The surface this antibody Fv covers on Prp, a ribosomal processing cysteine protease from Clostridia, takes in one face of a helix, the acidic loop that follows it and a neighbouring patch of strands.

Target sequence: MIWVTVVRTKDNQIRSFQVSGHAEYAESGQDIVCSAVSALTITTINALSMYTSQVFETDADEESGCITVNFTEPLNHDGELLVNSMILGLRTIENEYNDEYIHVDFREV

Starting design: VH: QVQLVQSGAEVKKPGASVKVSCKAFGYIFTDYYIHWVRQAPGQGLEWVGWIDPFIGSTKYAQKFQGRVTMTRDTSISTAYMELSRLRSDDTAVYYCARRFISNHTLSLDVWGQGTMVTVSS VL: DIQMTQSPSSVSASVGDRVTIACRASQDISNSLNWYQQRPGKAPQLLIYAADNLESGVPSRFSGSGSGTDFTLTINSLQPEDFATYYCQQSYSTPWTFGGGTKLEIK

Predicted structure:
Amino acid sequence: MIWVTVVRTKDNQIRSFQVSGHAEYAESGQDIVCSAVSALTITTINALSMYTSQVFETDADEESGCITVNFTEPLNHDGELLVNSMILGLRTIENEYNDEYIHVDFREV
Amino acid sequence: QVQLVQSGAEVKKPGASVKVSCKAFGYIFTDYYIHWVRQAPGQGLEWVGWIDPFIGSTKYAQKFQGRVTMTRDTSISTAYMELSRLRSDDTAVYYCARRFISNHTLSLDVWGQGTMVTVSS
Amino acid sequence: DIQMTQSPSSVSASVGDRVTIACRASQDISNSLNWYQQRPGKAPQLLIYAADNLESGVPSRFSGSGSGTDFTLTINSLQPEDFATYYCQQSYSTPWTFGGGTKLEIK
């Protein structure tokens, strides 16, 4: 099971996101979902770093398989576009697989 | 205060359809799946299905497949459940409830007050 | 489908008593087990999630335990407002399924 948590303010400013979980070979669809989620997450983080001026910090915990991204400054236009595109993709994967392999959760601060 | 408010009681004849509404207050409607659960008089709880209000995708219990349709209107933060070809054994209180994620588990943390649907000749 | 078996189906008890309600899953559901309280004429309310976590606002006299297939709800000192029907529910896989309920009545 893959868990995605998006933390944002009441006015929908994204402050952080976290992706956690691990690949299991118990079901045929899980490997495909894990690969798709990893590709979206890693590409978004790399694009933020390589193509935008967005300031953020990344924390990776190999033991839990958890990646956390904290936006230490408010999302700029390009950052907001990339992060919202990633969230749209993750919610689409969640729905494509009937909420069986990935859950996207939103929390308010 | 997070709250789900459902439409009022309905009396229907066999073969008719019923559409129950569930209006959300106090949270971002598209963030949380809405589940529907029913309870026949004096009986236990039975899961009907869920809708993701964000994209509008659904999943139904096999028993209801082909007779239930779940929809939503995001502009008014409202979910709907429509049950067609009603039978007397569809007489129940129908609840909507919000899916909540905590501690890597799923639960139903907020419930509507319920809508009594009575199907009688 | 995962079957949830609750026992007993009813309990007669007095204020101040300790009551234990059992729930058994037909397969391993890890800790994906929730407990709901339903007072007469009211909607169910989440009591415990993830087997042993109290929902906000739930009195500390309620507790949950178990993992895998066997789960327990305990009420340590019954109060008058605790006389209700209790349901366990698995959220491990769809269709989500409920136990048959345990009606807790005043002796």

The target's helix presents L88, R91, T92, E94 and N95, its loop N98, D99 and E100, and its strands W3, R8, H103, D105 and F106. Binder residues carry a chain label, VH or VL, and unlabelled residues belong to the target. Numbering runs sequentially along each chain and follows no antibody scheme. Every structure and effect described here is a model's prediction, untested by experiment.

## VH D52N

The VH D52N substitution is predicted to hurt badly. In the starting design, this CDR-H2 aspartate forms a salt bridge with target R91 and a hydrogen bond with N95, while lying close to the like-charged E94. Asparagine keeps the shape and drops the charge, and the mutant has no reliable bound structure. It may give up the attraction to R91 without offering enough in return.

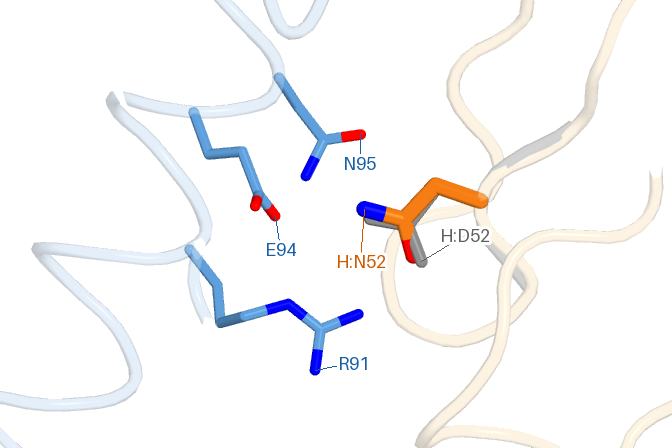
VH D52N is overlaid on the earlier pose, with the old side chain in gray, the new one in orange and target R91, E94 and N95 in blue. Throughout, dashed lines are the polar contacts of just the one model drawn; only those that persist from model to model count as bonds in the text.

## VH S57T

Predicted binding after VH S57T is on par with that of the starting design. Serine and threonine both hydrogen-bond to target N95 and rest against it. The hydroxyl is preserved and the extra methyl brings no evident benefit, so serine stays.

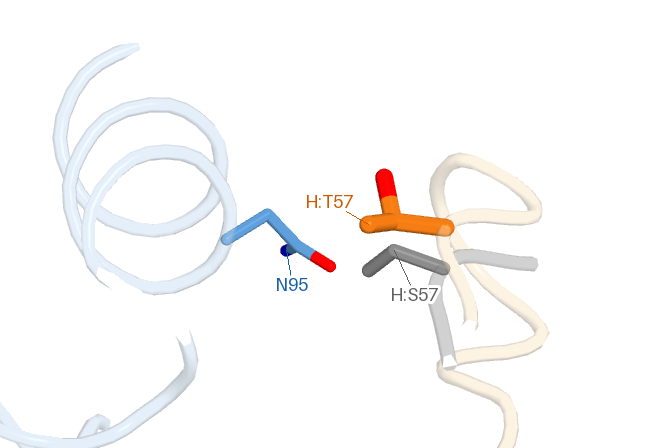
VH S57T is shown beside target N95.

## VH L106F

The VH L106F mutant is expected to bind less tightly than the starting design. This CDR-H3 leucine lies against target W3 and H103, whereas phenylalanine keeps only H103. VH H104 gains a hydrogen bond to W3, but VH Y33 loses its packing with E94, and VH W50 with N98 and D99. The larger ring probably unsettles the fit beyond its own site.

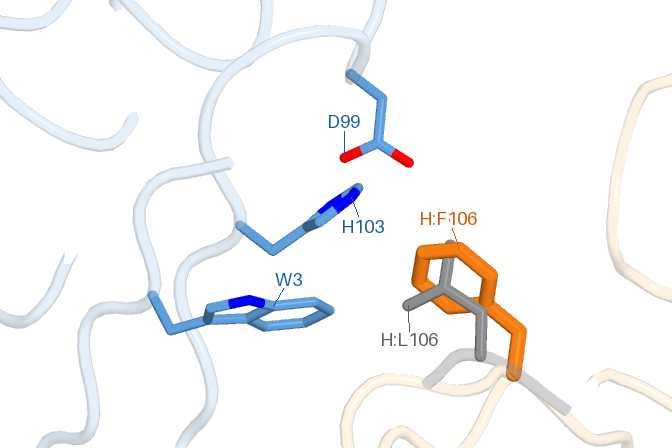
VH L106F is shown with target W3, D99 and H103.

## VH I101Y with H104Y

Together, VH I101Y and H104Y seem to do serious harm to predicted binding. Beforehand, VH I101 nestles among target W3, H103 and D105, and VH H104 also leans on W3. The mutant cannot be placed with confidence. Two tyrosines may crowd this patch, though neither can be blamed alone.

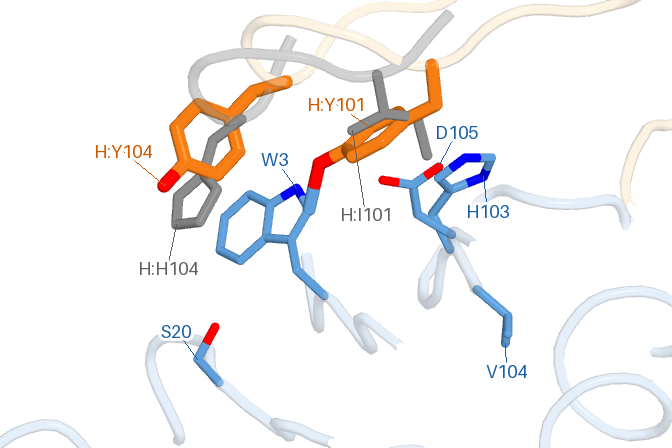
VH I101Y and H104Y appear with target W3, S20, H103, V104 and D105.

## VH T30Y with R99E

Modelled binding after VH T30Y and R99E is far worse than that of the starting design, and the new contacts are uncertain. VH T30 originally bonds to target R91 through its backbone, while VH R99 makes a salt bridge with target D99 and a hydrogen bond with H103. Putting an acid opposite D99 is a plausible cause, but the tyrosine may contribute.

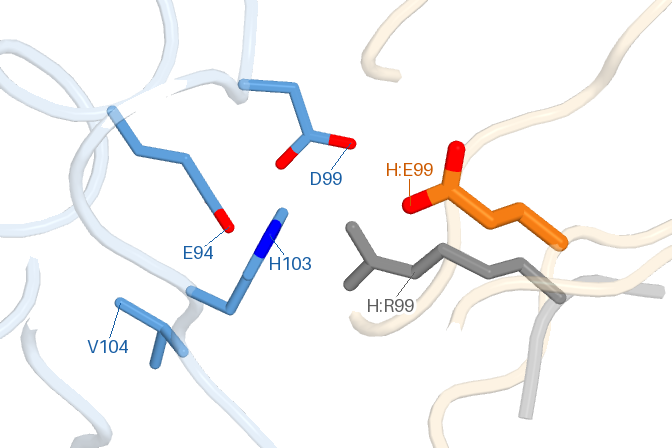
VH R99E is shown with target E94, D99, H103 and V104.

## VH S57F

The VH S57F mutant is predicted to bind far less tightly than the starting design. No dependable complex emerges. The small serine sits directly against target N95, so a phenyl ring probably lacks room there, and it has no hydroxyl to maintain the hydrogen bond.

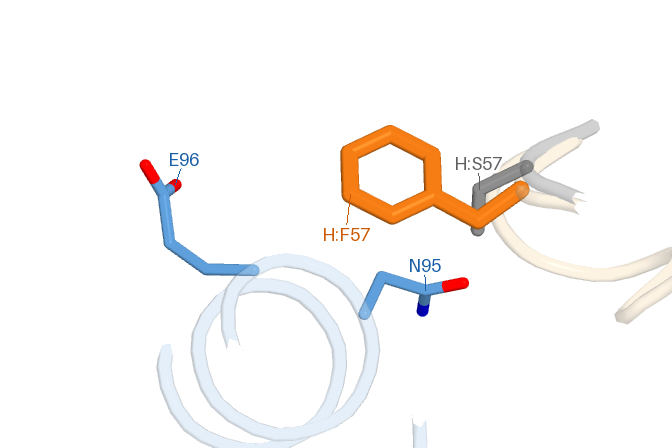
VH S57F is laid onto the earlier pose beside target N95 and E96.

## VH D52H

In the model, VH D52H hurts severely and leaves the binding geometry unresolved. Histidine is bulkier than aspartate and mostly neutral. It presumably forfeits the salt bridge to target R91 without placing its ring nitrogens where they could compensate through E94 or N95.

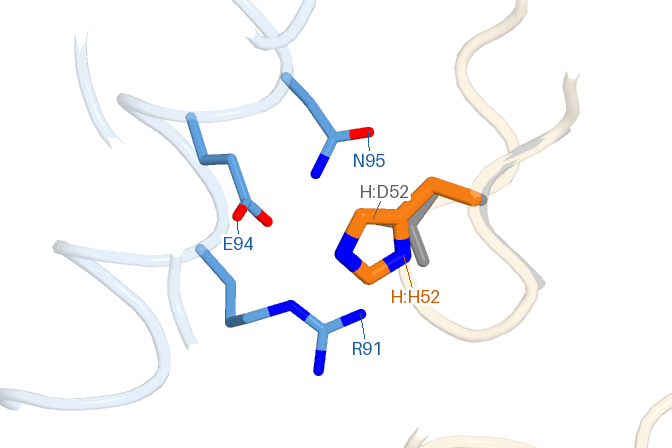
VH D52H is laid onto the earlier pose near target R91, E94 and N95.

## VH I28D

Computed binding after VH I28D is far worse than that of the starting design. This CDR-H1 isoleucine only grazes target R8 and N12, and an acid near R8 might even look attractive. Yet the mutant has no trustworthy bound structure, a result these contacts do not explain.

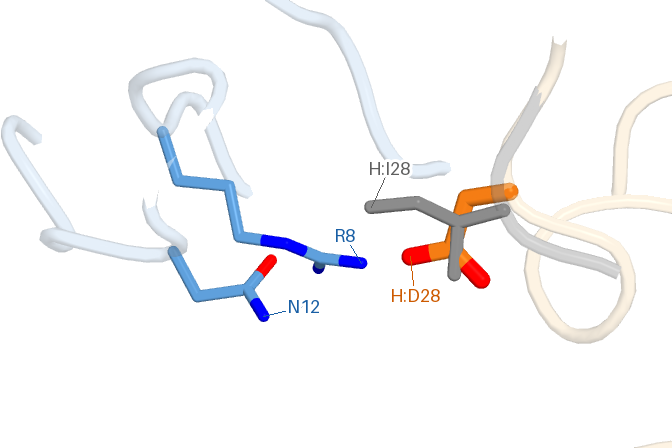
VH I28D is overlaid on the earlier pose with target R8 and N12.

## VH D31E

The VH D31E mutant is expected to bind about as well as the starting design. Glutamate preserves both the salt bridge to target R8 and the packing against F106, although VH Y32 loses its hydrogen bond to the F106 backbone. Either acid appears to serve, and aspartate stays.

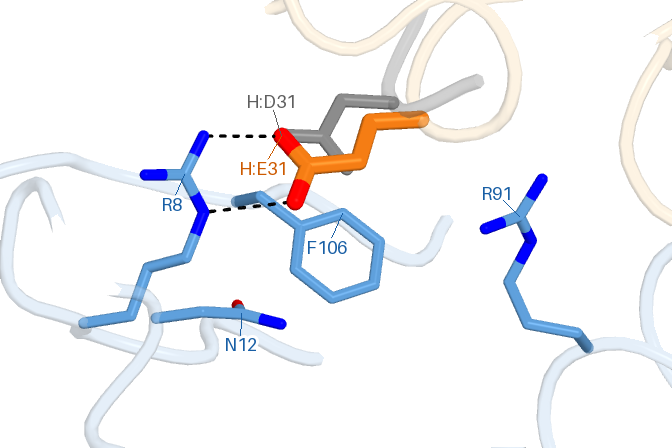
VH D31E is shown with target R8, N12, R91 and F106.

## VH S57G

The VH S57G substitution is predicted to help greatly. With the serine side chain gone, glycine hydrogen-bonds to target N95 through its backbone. Target R91 gains a hydrogen bond from the VH D31 backbone and packing from VH D52 and I55, while VH L106 loses contact with W3. Removing the side chain may let CDR-H2 settle closer to the helix, which would also fit threonine's lack of benefit and phenylalanine's heavy cost. This mutant becomes the best design so far.

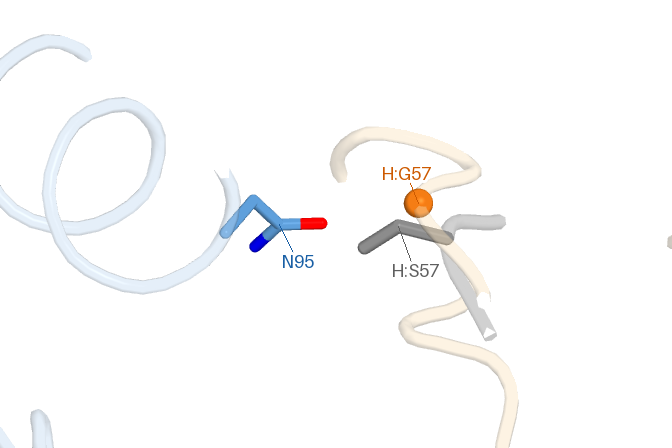
VH S57G is shown beside target N95.

## VH W50Y

Predicted binding after VH W50Y matches that of the best design so far. Tryptophan lies across target N98 and D99. Tyrosine keeps the D99 contact and exchanges packing against N98 for a hydrogen bond to its backbone. The trade looks even, and tryptophan is retained.

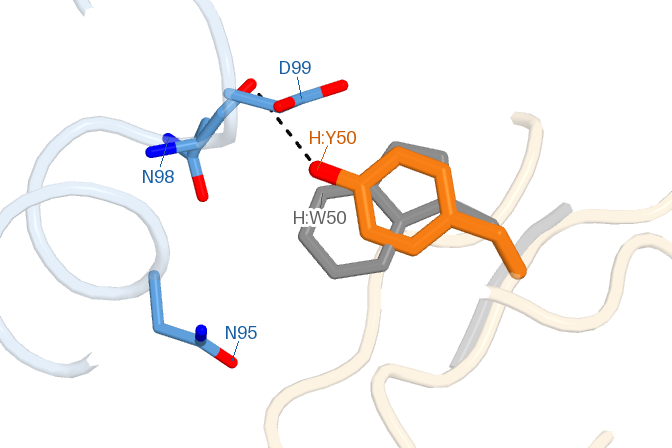
VH W50Y appears with target N95, N98 and D99.

## VH D31F

The VH D31F mutant is expected to bind far less tightly than the best design so far, and its placement is uncertain. Aspartate pairs with target R8, touches F106 and bonds to R91 through its backbone. Since glutamate is tolerated here, the likely problem is replacing the charge that meets R8 with a bulky nonpolar ring.

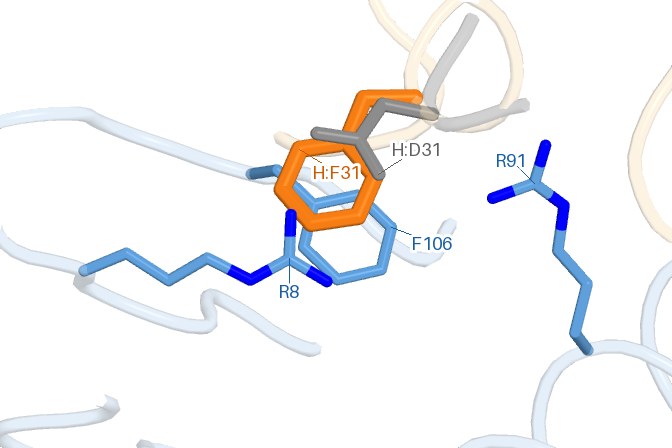
VH D31F is laid onto the earlier pose with target R8, R91 and F106.

## VH I28V with K59E

Combining VH I28V and K59E seems to damage predicted binding heavily, leaving no credible complex. VH I28 only brushes target R8 and N12, whereas VH K59 rests on N98 and forms a salt bridge with E100. Glutamate would probably be repelled by this acidic loop. Still, VH I28D also fares badly, so the valine cannot be assumed harmless.

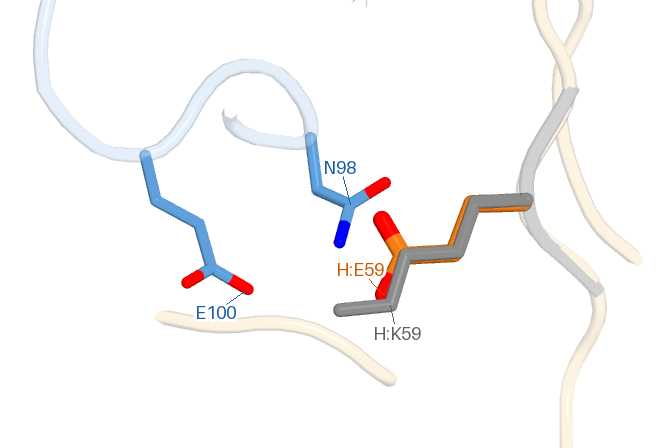
VH K59E is overlaid on the earlier pose beside target N98 and E100.

## VH Y32H with F54L

Modelled binding after VH Y32H and F54L is level with that of the best design so far. Histidine, like the tyrosine in this background, scarcely reaches target R91 and F106. Leucine keeps phenylalanine's contact with R91 but loses L88. Elsewhere, VH I28 settles against R8 and N12 and VH R99 bonds to the V104 backbone, while VH D52 loses packing with R91. Gains and losses may cancel, and neither substitution is kept.

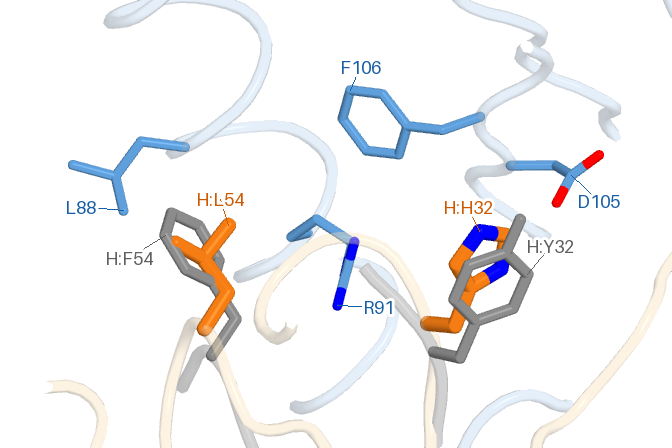
VH F54L and Y32H appear with target L88, R91, D105 and F106.

## VH Y32K

The VH Y32K mutant is predicted to bind more tightly than the best design so far. Where tyrosine makes only glancing contact, lysine forms a salt bridge with target D105 and a hydrogen bond to the F106 backbone. Its long, positive side chain seems well suited to reaching this acid. VH R99 also gains a bond to the V104 backbone, though packing is lost between VH D52 and R91 and between VH K59 and N98. VH Y32K is carried forward alongside S57G.

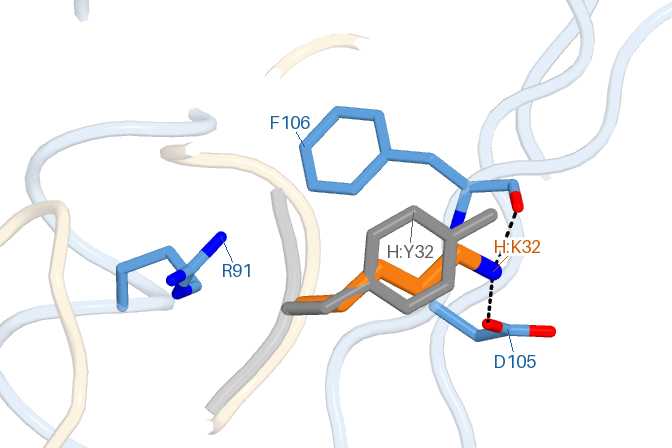
VH Y32K is shown with target R91, D105 and F106.

## VH F54I

In the model, VH F54I hurts. Phenylalanine spans target L88 and R91, while isoleucine reaches only R91, and new packing on R91 by VH Y33 and D52 does not rescue it. Leucine also loses L88, yet shows no net cost when paired with VH Y32H. Isoleucine's branching near the backbone, or the different background, may therefore matter too.

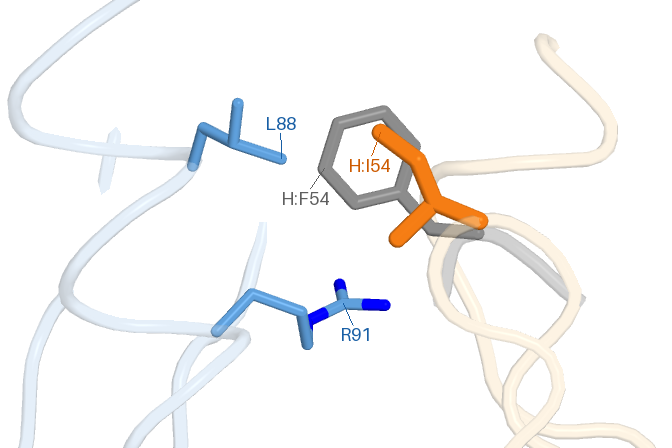
VH F54I is shown beside target L88 and R91.

## VH D52Y with I55L

Predicted binding after VH D52Y and I55L is better than that of the best design so far. Tyrosine gives up aspartate's salt bridge to target R91 and hydrogen bond to N95, but it packs against both residues and hydrogen-bonds to R91 and E94. It also removes a negative charge beside E94. Its reach may supply compensation that asparagine and histidine cannot, although those are tried in a different background.

Leucine keeps isoleucine's contacts with T92 and N95 and loses R91. VH Y33 swaps a hydrogen bond with N95 for one with D99, VH L106 regains W3, and VH R99 loses its bond to V104. Both substitutions are carried forward, and neither can be credited alone.

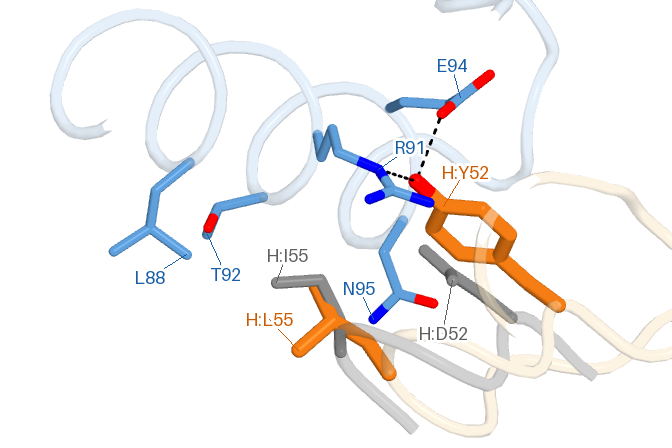
VH D52Y and I55L appear with target L88, R91, T92, E94 and N95.

## VH T30N

The VH T30N mutant is expected to bind about as well as the best design so far. Both residues hydrogen-bond to target R91 through the backbone, which probably explains why exchanging one small polar side chain for another matters little. Threonine stays.

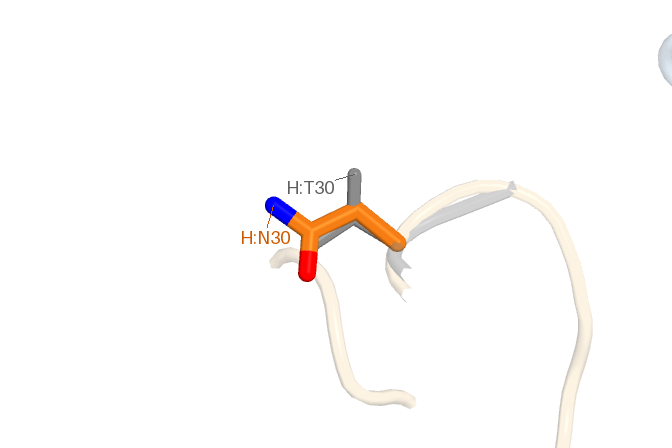
VH T30N is shown with no target residue close enough to be drawn.

## The resulting design

The best design overall carries VH Y32K, D52Y, I55L and S57G, with VL unchanged. It is predicted to bind far better than the starting design, and its interface is modelled with confidence.

Final design: VH: QVQLVQSGAEVKKPGASVKVSCKAFGYIFTDKYIHWVRQAPGQGLEWVGWIYPFLGGTKYAQKFQGRVTMTRDTSISTAYMELSRLRSDDTAVYYCARRFISNHTLSLDVWGQGTMVTVSS VL: DIQMTQSPSSVSASVGDRVTIACRASQDISNSLNWYQQRPGKAPQLLIYAADNLESGVPSRFSGSGSGTDFTLTINSLQPEDFATYYCQQSYSTPWTFGGGTKLEIK

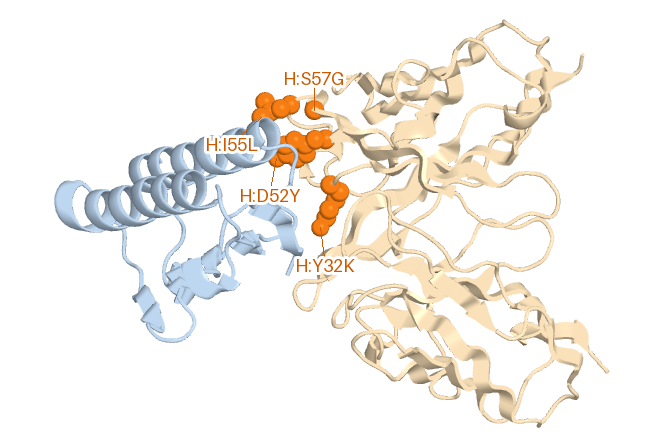
The whole complex shows the target in pale blue, the binder in pale orange and the side chains that differ from the start as orange spheres.

Along the target's helix, the predictions favor a close-fitting CDR-H2. That means glycine at VH 57 against N95, phenylalanine at VH 54 over L88 and R91, and tyrosine at VH 52 bonding to R91 and E94, paired with leucine at VH 55 over T92 and N95.

Around the helix, they favor complementary charges: an acid at VH 31 for R8, lysine at VH 32 for D105, lysine at VH 59 for E100 and arginine at VH 99 for E94 and D99. The last two preferences rest on contacts and double mutants alone. Aromatic residues at VH 33 and 50 cover target D99, while VH I101, H104 and L106 enclose target W3.

The predictions argue against bulk at VH 57, larger rings around target W3, acids at VH 28 or facing the acidic loop, a nonpolar ring at VH 31, isoleucine at VH 54, and removing the charge at VH 52 without adding contacts in its place.